# Mutating a minibinder against a Mor domain protein

Our target was a Mor transcription activator domain-containing protein from Neisseriaceae.

Target sequence: MMGFEKVEHLLPDTVLDIVDVIGLAATEQLVKAIGGARFKFGKGKVDTERLAILVEAIGEVKTHELLQVYGGEELYVPRCGKALIQLRNHRFYQEFVKLRDIDKKSGLMAMTKLCPKYGISSRTGYTIINEMSRPAAQQAALF

Starting minibinder, 65 residues: HHESPAEIAARREAQEERMQAIRDEFYEKNRGLKPGKEGKRKRQALRAKLRKQRLANQAEDAANQ

Predicted structure:
């Protein structure tokens, strides 16, 4: 599945530092779970609720790796809203193209399946399709 | 000229292998390092090394675009 690598240029340095420790896939799950506020990374003693949040989001192995580097620190974890929206749009378009071109579904059937899955309106879905279906050169030709 | 999907995947795998080597060296040299402030300089040094390698990886990616 396509992940944060498609939107690395939208990730703040704080998030890229976390990616360096636990990888892009785990970092995406972490941002979704705790992004938008300060988070205190536990020392392994009295932070069992915070530990459970991490384990549920990224699993025990990645939680261990993260706490080896960040244990005892408190930092603001960015929400990454713009990056998450762009990633959602890329994933939606990739699935749309698969349904249309490989599975031979009508555009309407593809939208019927995908819009509820991604929590978007069909208007938003068609906007994504229109934008993502343009060649990259045309998207950049505004200048 | 465009890289094939296989060439891109191979480059990304090699990049991840270099990142992992940095982590492995840190953990081997620092067995028993506890979470918290006592290891702060060592952890900051690890993050600086990883960031430096990430920037090199990004430059490699840009050179292949």
């Amino acid at each position: 599945m396509m992940g944060f690598e498609k939107v690395e240029h939208l990730l703040p340095d704080t998030v890229l530092d976390i990616v360096d420790v636990i990888g892009l896939a785990a970092t995406e799950q972490l941002v979704k779970a705790i992004g938008g506020a300060r988070f205190k990374f536990g020392k392994g003693k009295v932070d069992t609720e915070r530990l459970a949040i991490l384990v549920e989001a990224i699993g025990e192995v990645k939680t261990h790796e993260l706490l080896q580097v960040y244990g005892g620190e408190e930092l603001y974890v960015p929400r990454c809203g713009k990056a998450l929206i762009q990633l959602r749009n890329h994933r939606f378009y990739q699935e749309f193209v698969k349904l249309r071109d490989i599975d031979k579904k009508s555009g309407l059937m593809a939208m019927t399946k995908l819009c509820p899955k991604y929590g978007i309106s069909s208007r938003t879905g068609y906007t994504i399709i229109n934008e993502m279906s343009r060649p990259a050169a045309q998207q950049a030709a505004l200048f | 000229h465009h890289e094939s999907p296989a060439e891109i995947a191979a480059r990304r795998e090699a990049q991840e292998e270099r990142m992992q080597a940095i982590r492995d060296e840190f953990y081997e040299k620092n067995r028993g390092l506890k979470p918290g402030k006592e290891g702060k300089r060592k952890r900051q040094a690890l993050r600086a090394k990883l960031r430096k390698q990430r920037l090199a990886n990004q430059a490699e990616d840009a050179a292949n675009q």

Every structure and binding effect here was computed, and nothing was measured.

## Gln44Lys

Let's begin on the binder's second helix, where Gln44, with no lasting target contact, became lysine. This mutation was predicted to impair binding, so the starting design remained the incumbent, our best so far. The mutant could not be placed reliably on the target, and the contacts offered no explanation.

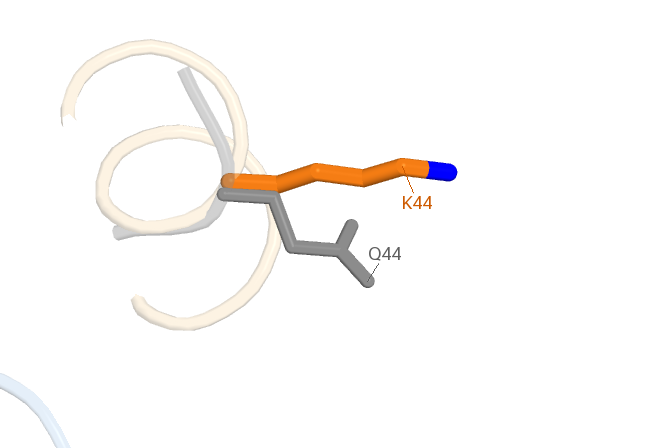
Gln44Lys overlaid on the incumbent's pose, with the old side chain gray and the new one orange; target residues, otherwise blue, are too distant to appear. These views use one predicted model apiece and draw its polar contacts as dashes; the description keeps to bonds found in a majority of the models.

## Gly36Pro and Leu46Phe

Gly36, in the binder's loop, had no steady partner, while Leu46 on helix 2 rested against target Val69. With proline and phenylalanine in their places, the mutant was expected to be a weaker binder. Its position on the target was uncertain. A stiffer loop or a crowded fit at Val69 might have been responsible.

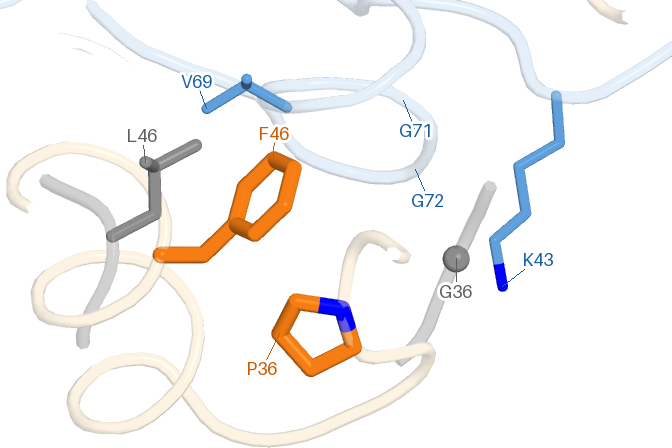
Leu46Phe and Gly36Pro, with target Lys43, Val69, Gly71 and Gly72.

## Pro35Thr and Leu50Asn

Here two nonpolar residues became polar: the loop's Pro35, which touched target Lys43, and Leu50 on helix 2, which lay against target Asp20. The pair was expected to hurt. No dependable complex emerged. Asparagine may have fitted less snugly than leucine, but its effect could not be separated from the loop change.

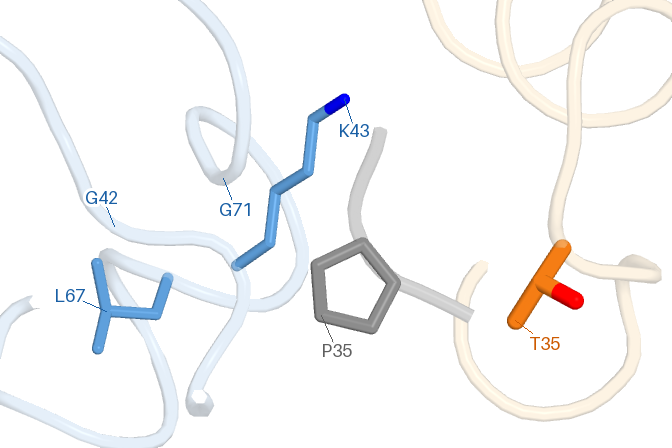
Pro35Thr overlaid on the incumbent's pose, near target Gly42, Lys43, Leu67 and Gly71.

## Arg12Phe

Now to helix 1, where Arg12, without a regular target contact, gave way to an aromatic ring. The mutant was predicted to bind more weakly. It had no trustworthy placement, and there was no lost contact at position 12 to blame.

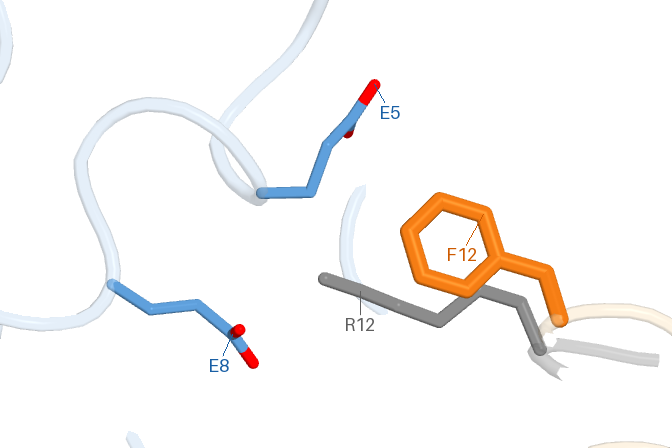
Arg12Phe superimposed on the incumbent's pose, with target Glu5 and Glu8.

## Arg47Ala and Arg51Ala

On helix 2, Arg47 lay against target Val69 and Tyr70 and formed a salt bridge, a pairing of opposite charges, with Glu73. Binder Arg51 bridged to target Asp17. Trimming both to alanine was predicted to impair binding. The bound arrangement became uncertain, plausibly because alanine has neither the reach nor the charge to engage those acids.

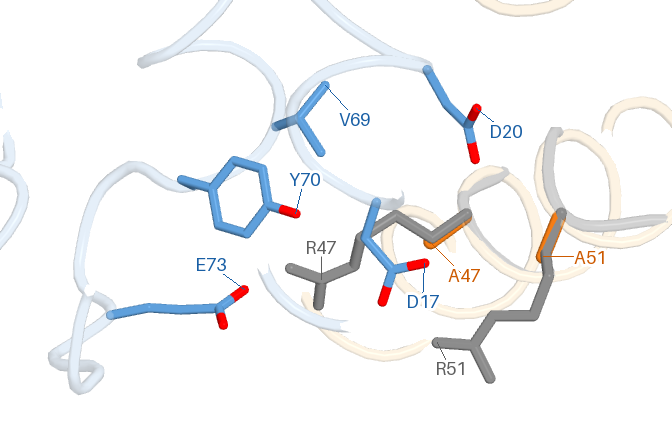
Arg47Ala and Arg51Ala on the incumbent's pose, with target Asp17, Asp20, Val69, Tyr70 and Glu73.

## Tyr27Ser and Arg54Phe

Tyr27 on helix 1 leaned on target Gln68. Arg54 on helix 2 touched target Leu16 and Asp20, with salt bridges to Asp17 and Asp20. Substituting serine and phenylalanine was expected to hurt, and the starting design stayed. No clear binding mode was found; losing either the tyrosine ring or the arginine's charge could have mattered.

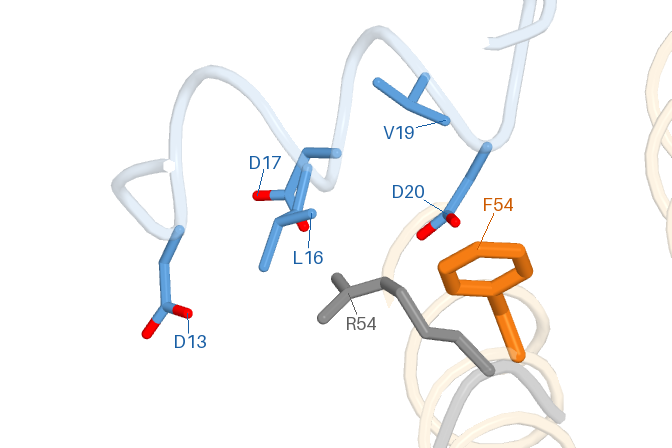
Arg54Phe on the incumbent's pose, with target Asp13, Leu16, Asp17, Val19 and Asp20.

## Glu13Arg and Lys40Val

This mutant reversed the charge of Glu13 on helix 1 and replaced Lys40 on helix 2 with a small hydrophobic residue. Neither had consistently touched the target. The pair was predicted to improve binding, and the mutant became the incumbent. Arg13 and Val40 made no lasting contacts either, so the interface did not explain the gain, and we cannot credit either alone.

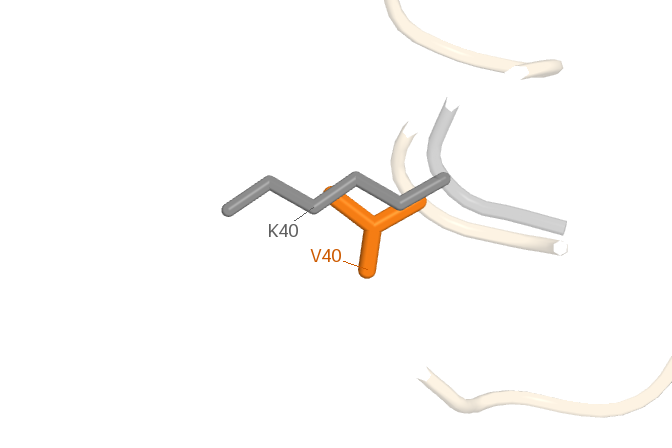
Lys40Val, with no target residue near enough to draw.

## Pro35Gln and Gln44Lys

On that background, glutamine replaced the loop's Pro35, which touched target Lys43, and lysine replaced the unengaged Gln44. This mutant was predicted to bind more tightly, and both mutations were carried forward.

Gln35 kept the contact with target Lys43 and also reached Gly72, while binder Lys44 just grazed target Glu73. The wider loop contact may have contributed. But remember that Gln44Lys alone had been expected to hurt the starting design: here its cost may have been outweighed, or its effect may have depended on its neighbors.

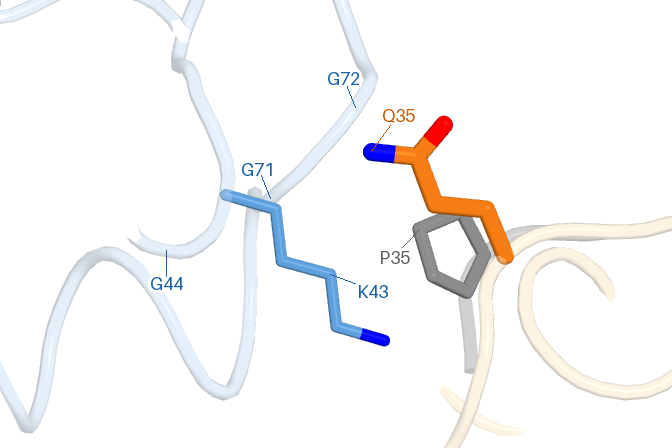
Pro35Gln, with target Lys43, Gly44, Gly71 and Gly72.

## Arg23Lys and Tyr27Gln

Both of these mutations fell on helix 1. Arg23 hydrogen-bonded to the backbone of target Asp20 and touched Val21, while binder Tyr27 met target Gln68. The mutant was expected to be a far weaker binder than the incumbent. It could not be positioned with confidence. Lysine keeps arginine's charge but lacks its flat hydrogen-bonding head, and glutamine lacks a ring, so either difference might have counted.

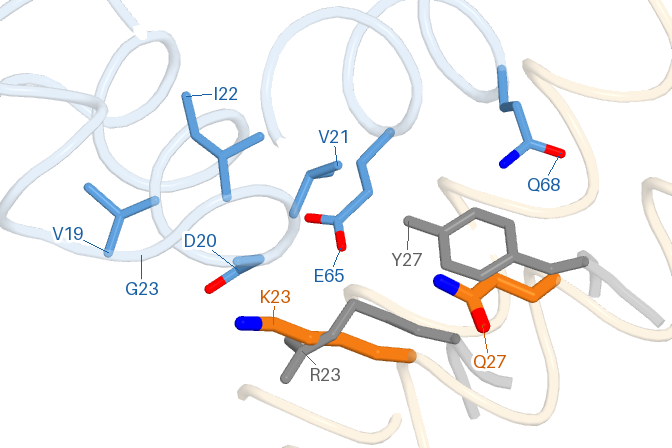
Tyr27Gln and Arg23Lys on the incumbent's pose, with target residues including Asp20, Val21, Glu65 and Gln68.

## Tyr27His and Arg43Trp

This time Tyr27, beside target Gln68, became histidine. Tryptophan replaced Arg43 on helix 2, which hydrogen-bonded to the backbone of that same Gln68 and touched target Val69. Together they were predicted to impair binding severely. The complex was too uncertain to read contacts from. Perhaps tryptophan was too bulky here, or histidine stood in poorly for tyrosine.

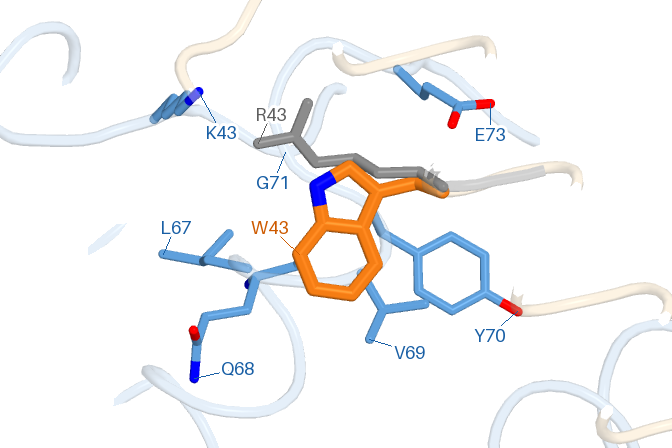
Arg43Trp on the incumbent's pose, with target residues including Gln68, Val69, Tyr70 and Glu73.

## Lys44His and Arg51His

Two positive residues on helix 2 became histidines: Lys44, which brushed target Glu73, and Arg51, which paired with target Asp17. The mutant was predicted to bind much more weakly. No reliable placement emerged. Histidine is shorter and mostly uncharged at neutral pH, so weaker attraction to the target's acids was a reasonable suspect.

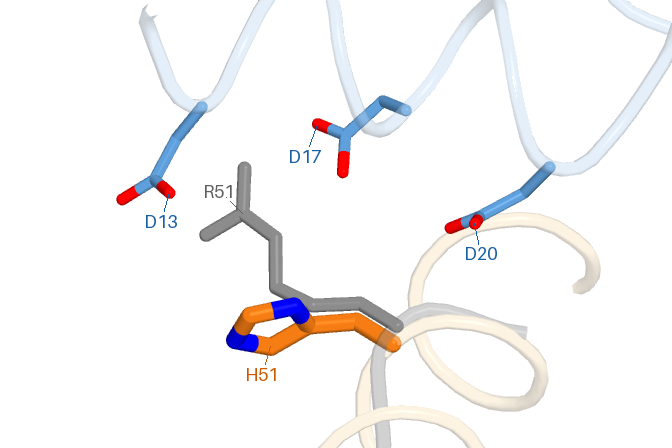
Arg51His on the incumbent's pose, with target Asp13, Asp17 and Asp20.

## Arg43Gly

What about removing a side chain altogether? Binder Arg43, with its hydrogen bond to the backbone of target Gln68 and its contact with Val69, became glycine. The mutation was expected to help, and this mutant took over as incumbent.

Gly43 hardly reached Val69, but binder Val40 now settled against target Gly72. Removing the long side chain may have let this part of helix 2 sit closer. Notice that glycine usually costs a helix stability, and a hydrogen bond was lost too; the altered fit apparently made up for that.

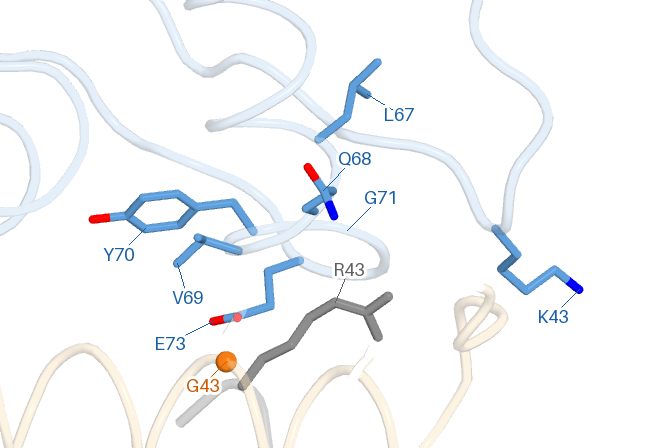
Arg43Gly, with target residues including Gln68, Val69, Tyr70 and Gly71.

## Arg31Lys and Gln35Pro

Back in the loop, Arg31, which had no steady partner, became lysine, and Gln35, now against target Gly71, returned to proline. Predicted binding was essentially unchanged, and the incumbent stayed. Lys31 remained unengaged, while Pro35 met target Gly42 and Lys43. One loop contact seemed about as useful as another.

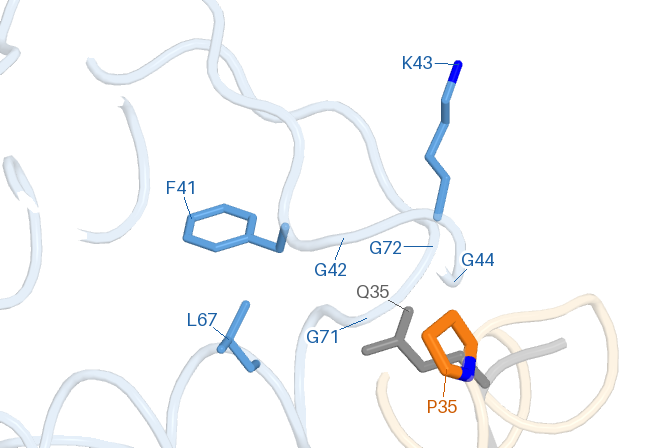
Gln35Pro, with target residues including Gly42, Lys43 and Gly71.

## Tyr27Leu

In the incumbent, Tyr27 lay across target Glu65 and Gln68. Changing it alone to leucine was predicted to impair binding. Leu27 still touched Gln68 but no longer Glu65, suggesting that hydrophobic character was not enough and that tyrosine's long, flat side chain helped span both residues.

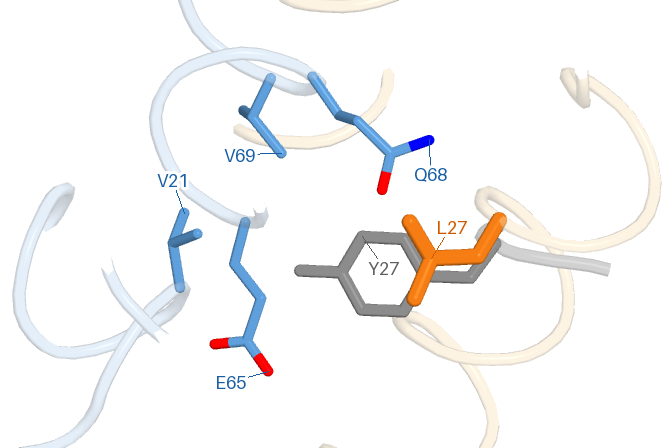
Tyr27Leu, with target Val21, Glu65, Gln68 and Val69.

## Gln35Ser and Arg47Lys

Serine replaced Gln35, next to target Gly71, and lysine replaced Arg47. That arginine touched target Val69 and Tyr70, hydrogen-bonded to the Val69 backbone and bridged to Glu73. The mutant was expected to be a weaker binder.

Ser35 only skimmed target Lys43. Binder Lys47 touched target Asp17, Val69 and Tyr70, but made neither the hydrogen bond nor the salt bridge. Binder Val40 also lost target Gly72 and Glu73, and binder Lys44 lost Glu73. Positive charge alone may have been insufficient at position 47, although the serine could have shared the blame.

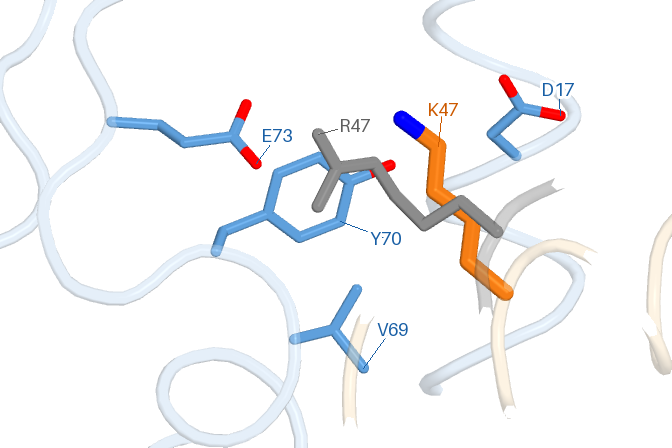
Arg47Lys, with target Asp17, Val69, Tyr70 and Glu73.

## Gln35Ser and Arg54Ala

The same loop mutation beside target Gly71 came here with alanine in place of Arg54, the partner of target Leu16, Asp17 and Asp20. This combination was expected to hurt greatly. The mutant had no well-defined position on the target. Losing the salt bridges to both aspartates was the likelier cause, though it was not tested alone.

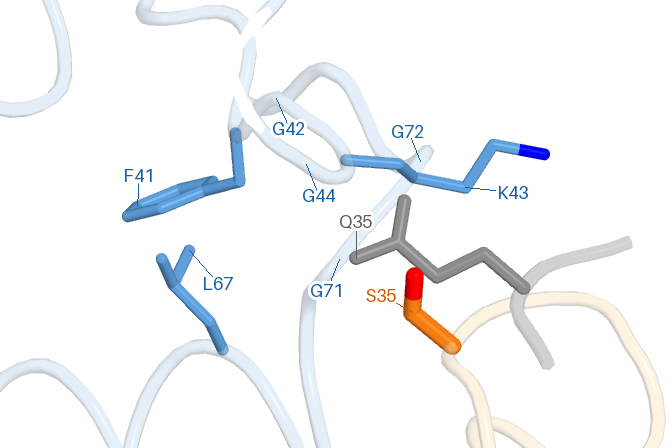
Gln35Ser, with target residues including Gly42, Lys43, Gly71 and Gly72.

## Gln35His

Now Gln35, against target Gly71, changed by itself to histidine. The mutant was predicted to bind about as tightly as the incumbent, which was retained. His35 kept Gly71 and added target Leu67, so an extra contact need not bring a predicted gain. This position appeared fairly tolerant.

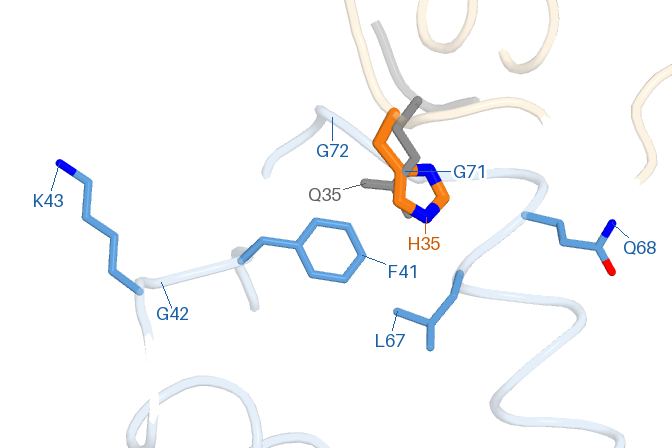
Gln35His, with target residues including Lys43, Leu67 and Gly71.

## Tyr27Ile and Lys44Val

Branched hydrophobic residues replaced Tyr27, which covered target Glu65 and Gln68, and Lys44, which by now rested on target Glu73. The mutant was predicted to bind more weakly. Ile27 scarcely reached Gln68, Val44 only grazed Glu73, and binder Arg47 lost its hydrogen bond to the backbone of target Val69. Both replacements may simply have been too short.

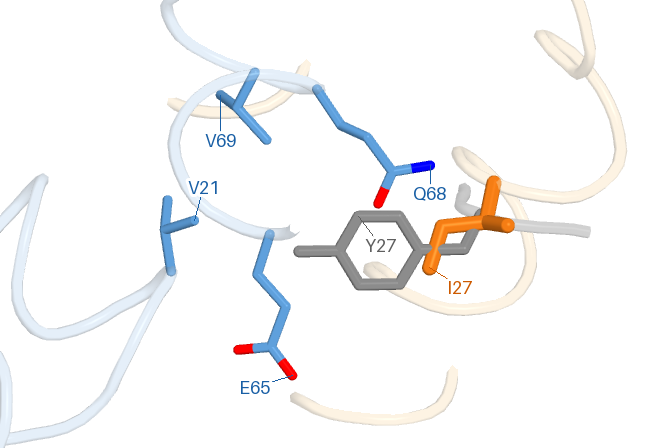
Tyr27Ile, with target Val21, Glu65, Gln68 and Val69.

## Arg51His

Here Arg51, the salt-bridge partner of target Asp17, became histidine with no accompanying mutation. The result was expected to be a much weaker binder.

His51 made only glancing contact with target Asp17 and Asp20. Elsewhere, binder Tyr27, Gln35 and Val40 lost target Gln68, Gly71 and Gly72, respectively. Binder Arg12 gained a salt bridge to target Glu8, and binder Arg23 and Gln35 gained hydrogen bonds to the backbones of target Val19 and Leu67, but these did not compensate. The Arg51 bridge probably helped hold the whole interface in register.

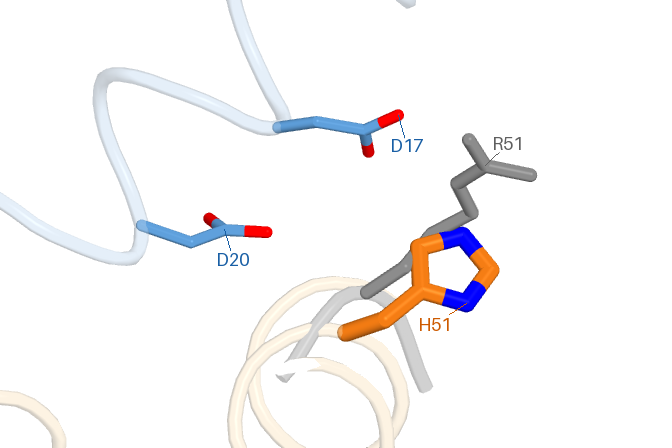
Arg51His, with target Asp17 and Asp20.

## The best design and what the predictions favored

The best design overall was the incumbent established by Arg43Gly: HHESPAEIAARRRAQEERMQAIRDEFYEKNRGLKQGKEGVRKGKALRAKLRKQRLANQAEDAANQ

It carried Glu13Arg, Pro35Gln, Lys40Val, Arg43Gly and Gln44Lys. It was predicted to bind far more tightly than the start, with a confidently modelled interface.

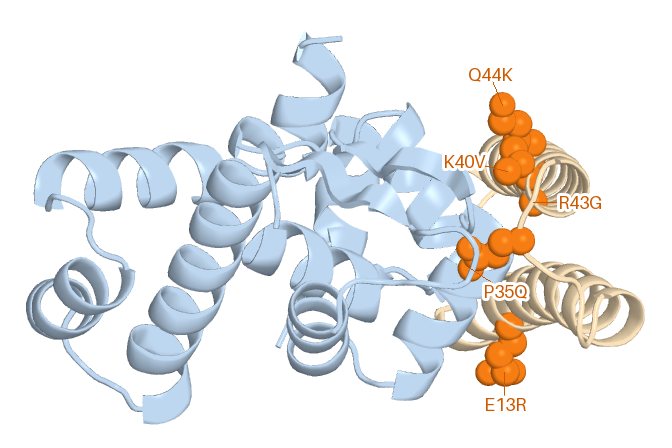
The final complex, with the target pale blue, the binder pale orange and side chains differing from the start as orange spheres.

So what did this target want? Above all, the predictions favored arginines along binder helix 2 facing the target's acids: Arg47 at Glu73, Arg51 at Asp17, and Arg54 at Asp17 and Asp20. The evidence was cleanest for Arg51, the only one of these also changed alone. On helix 1, they favored tyrosine at 27, spanning target Glu65 and Gln68.

Around these, the best model kept binder Arg23 bonded to the backbone of target Asp20. It placed hydrophobic Met19 and Leu50 against that aspartate, Phe26 and Leu46 against target Val69, and Val40 against target Gly72 and Glu73, with binder Lys44 also at Glu73. Their individual contributions to that model remained unsettled.

The predictions preferred glycine to arginine at binder position 43, and accepted glutamine, histidine or proline at 35. They disfavored mutants that shortened or neutralized the acid-facing arginines or shrank Tyr27 and, on evidence from paired mutations only, those with bulky rings at binder positions 43 or 46.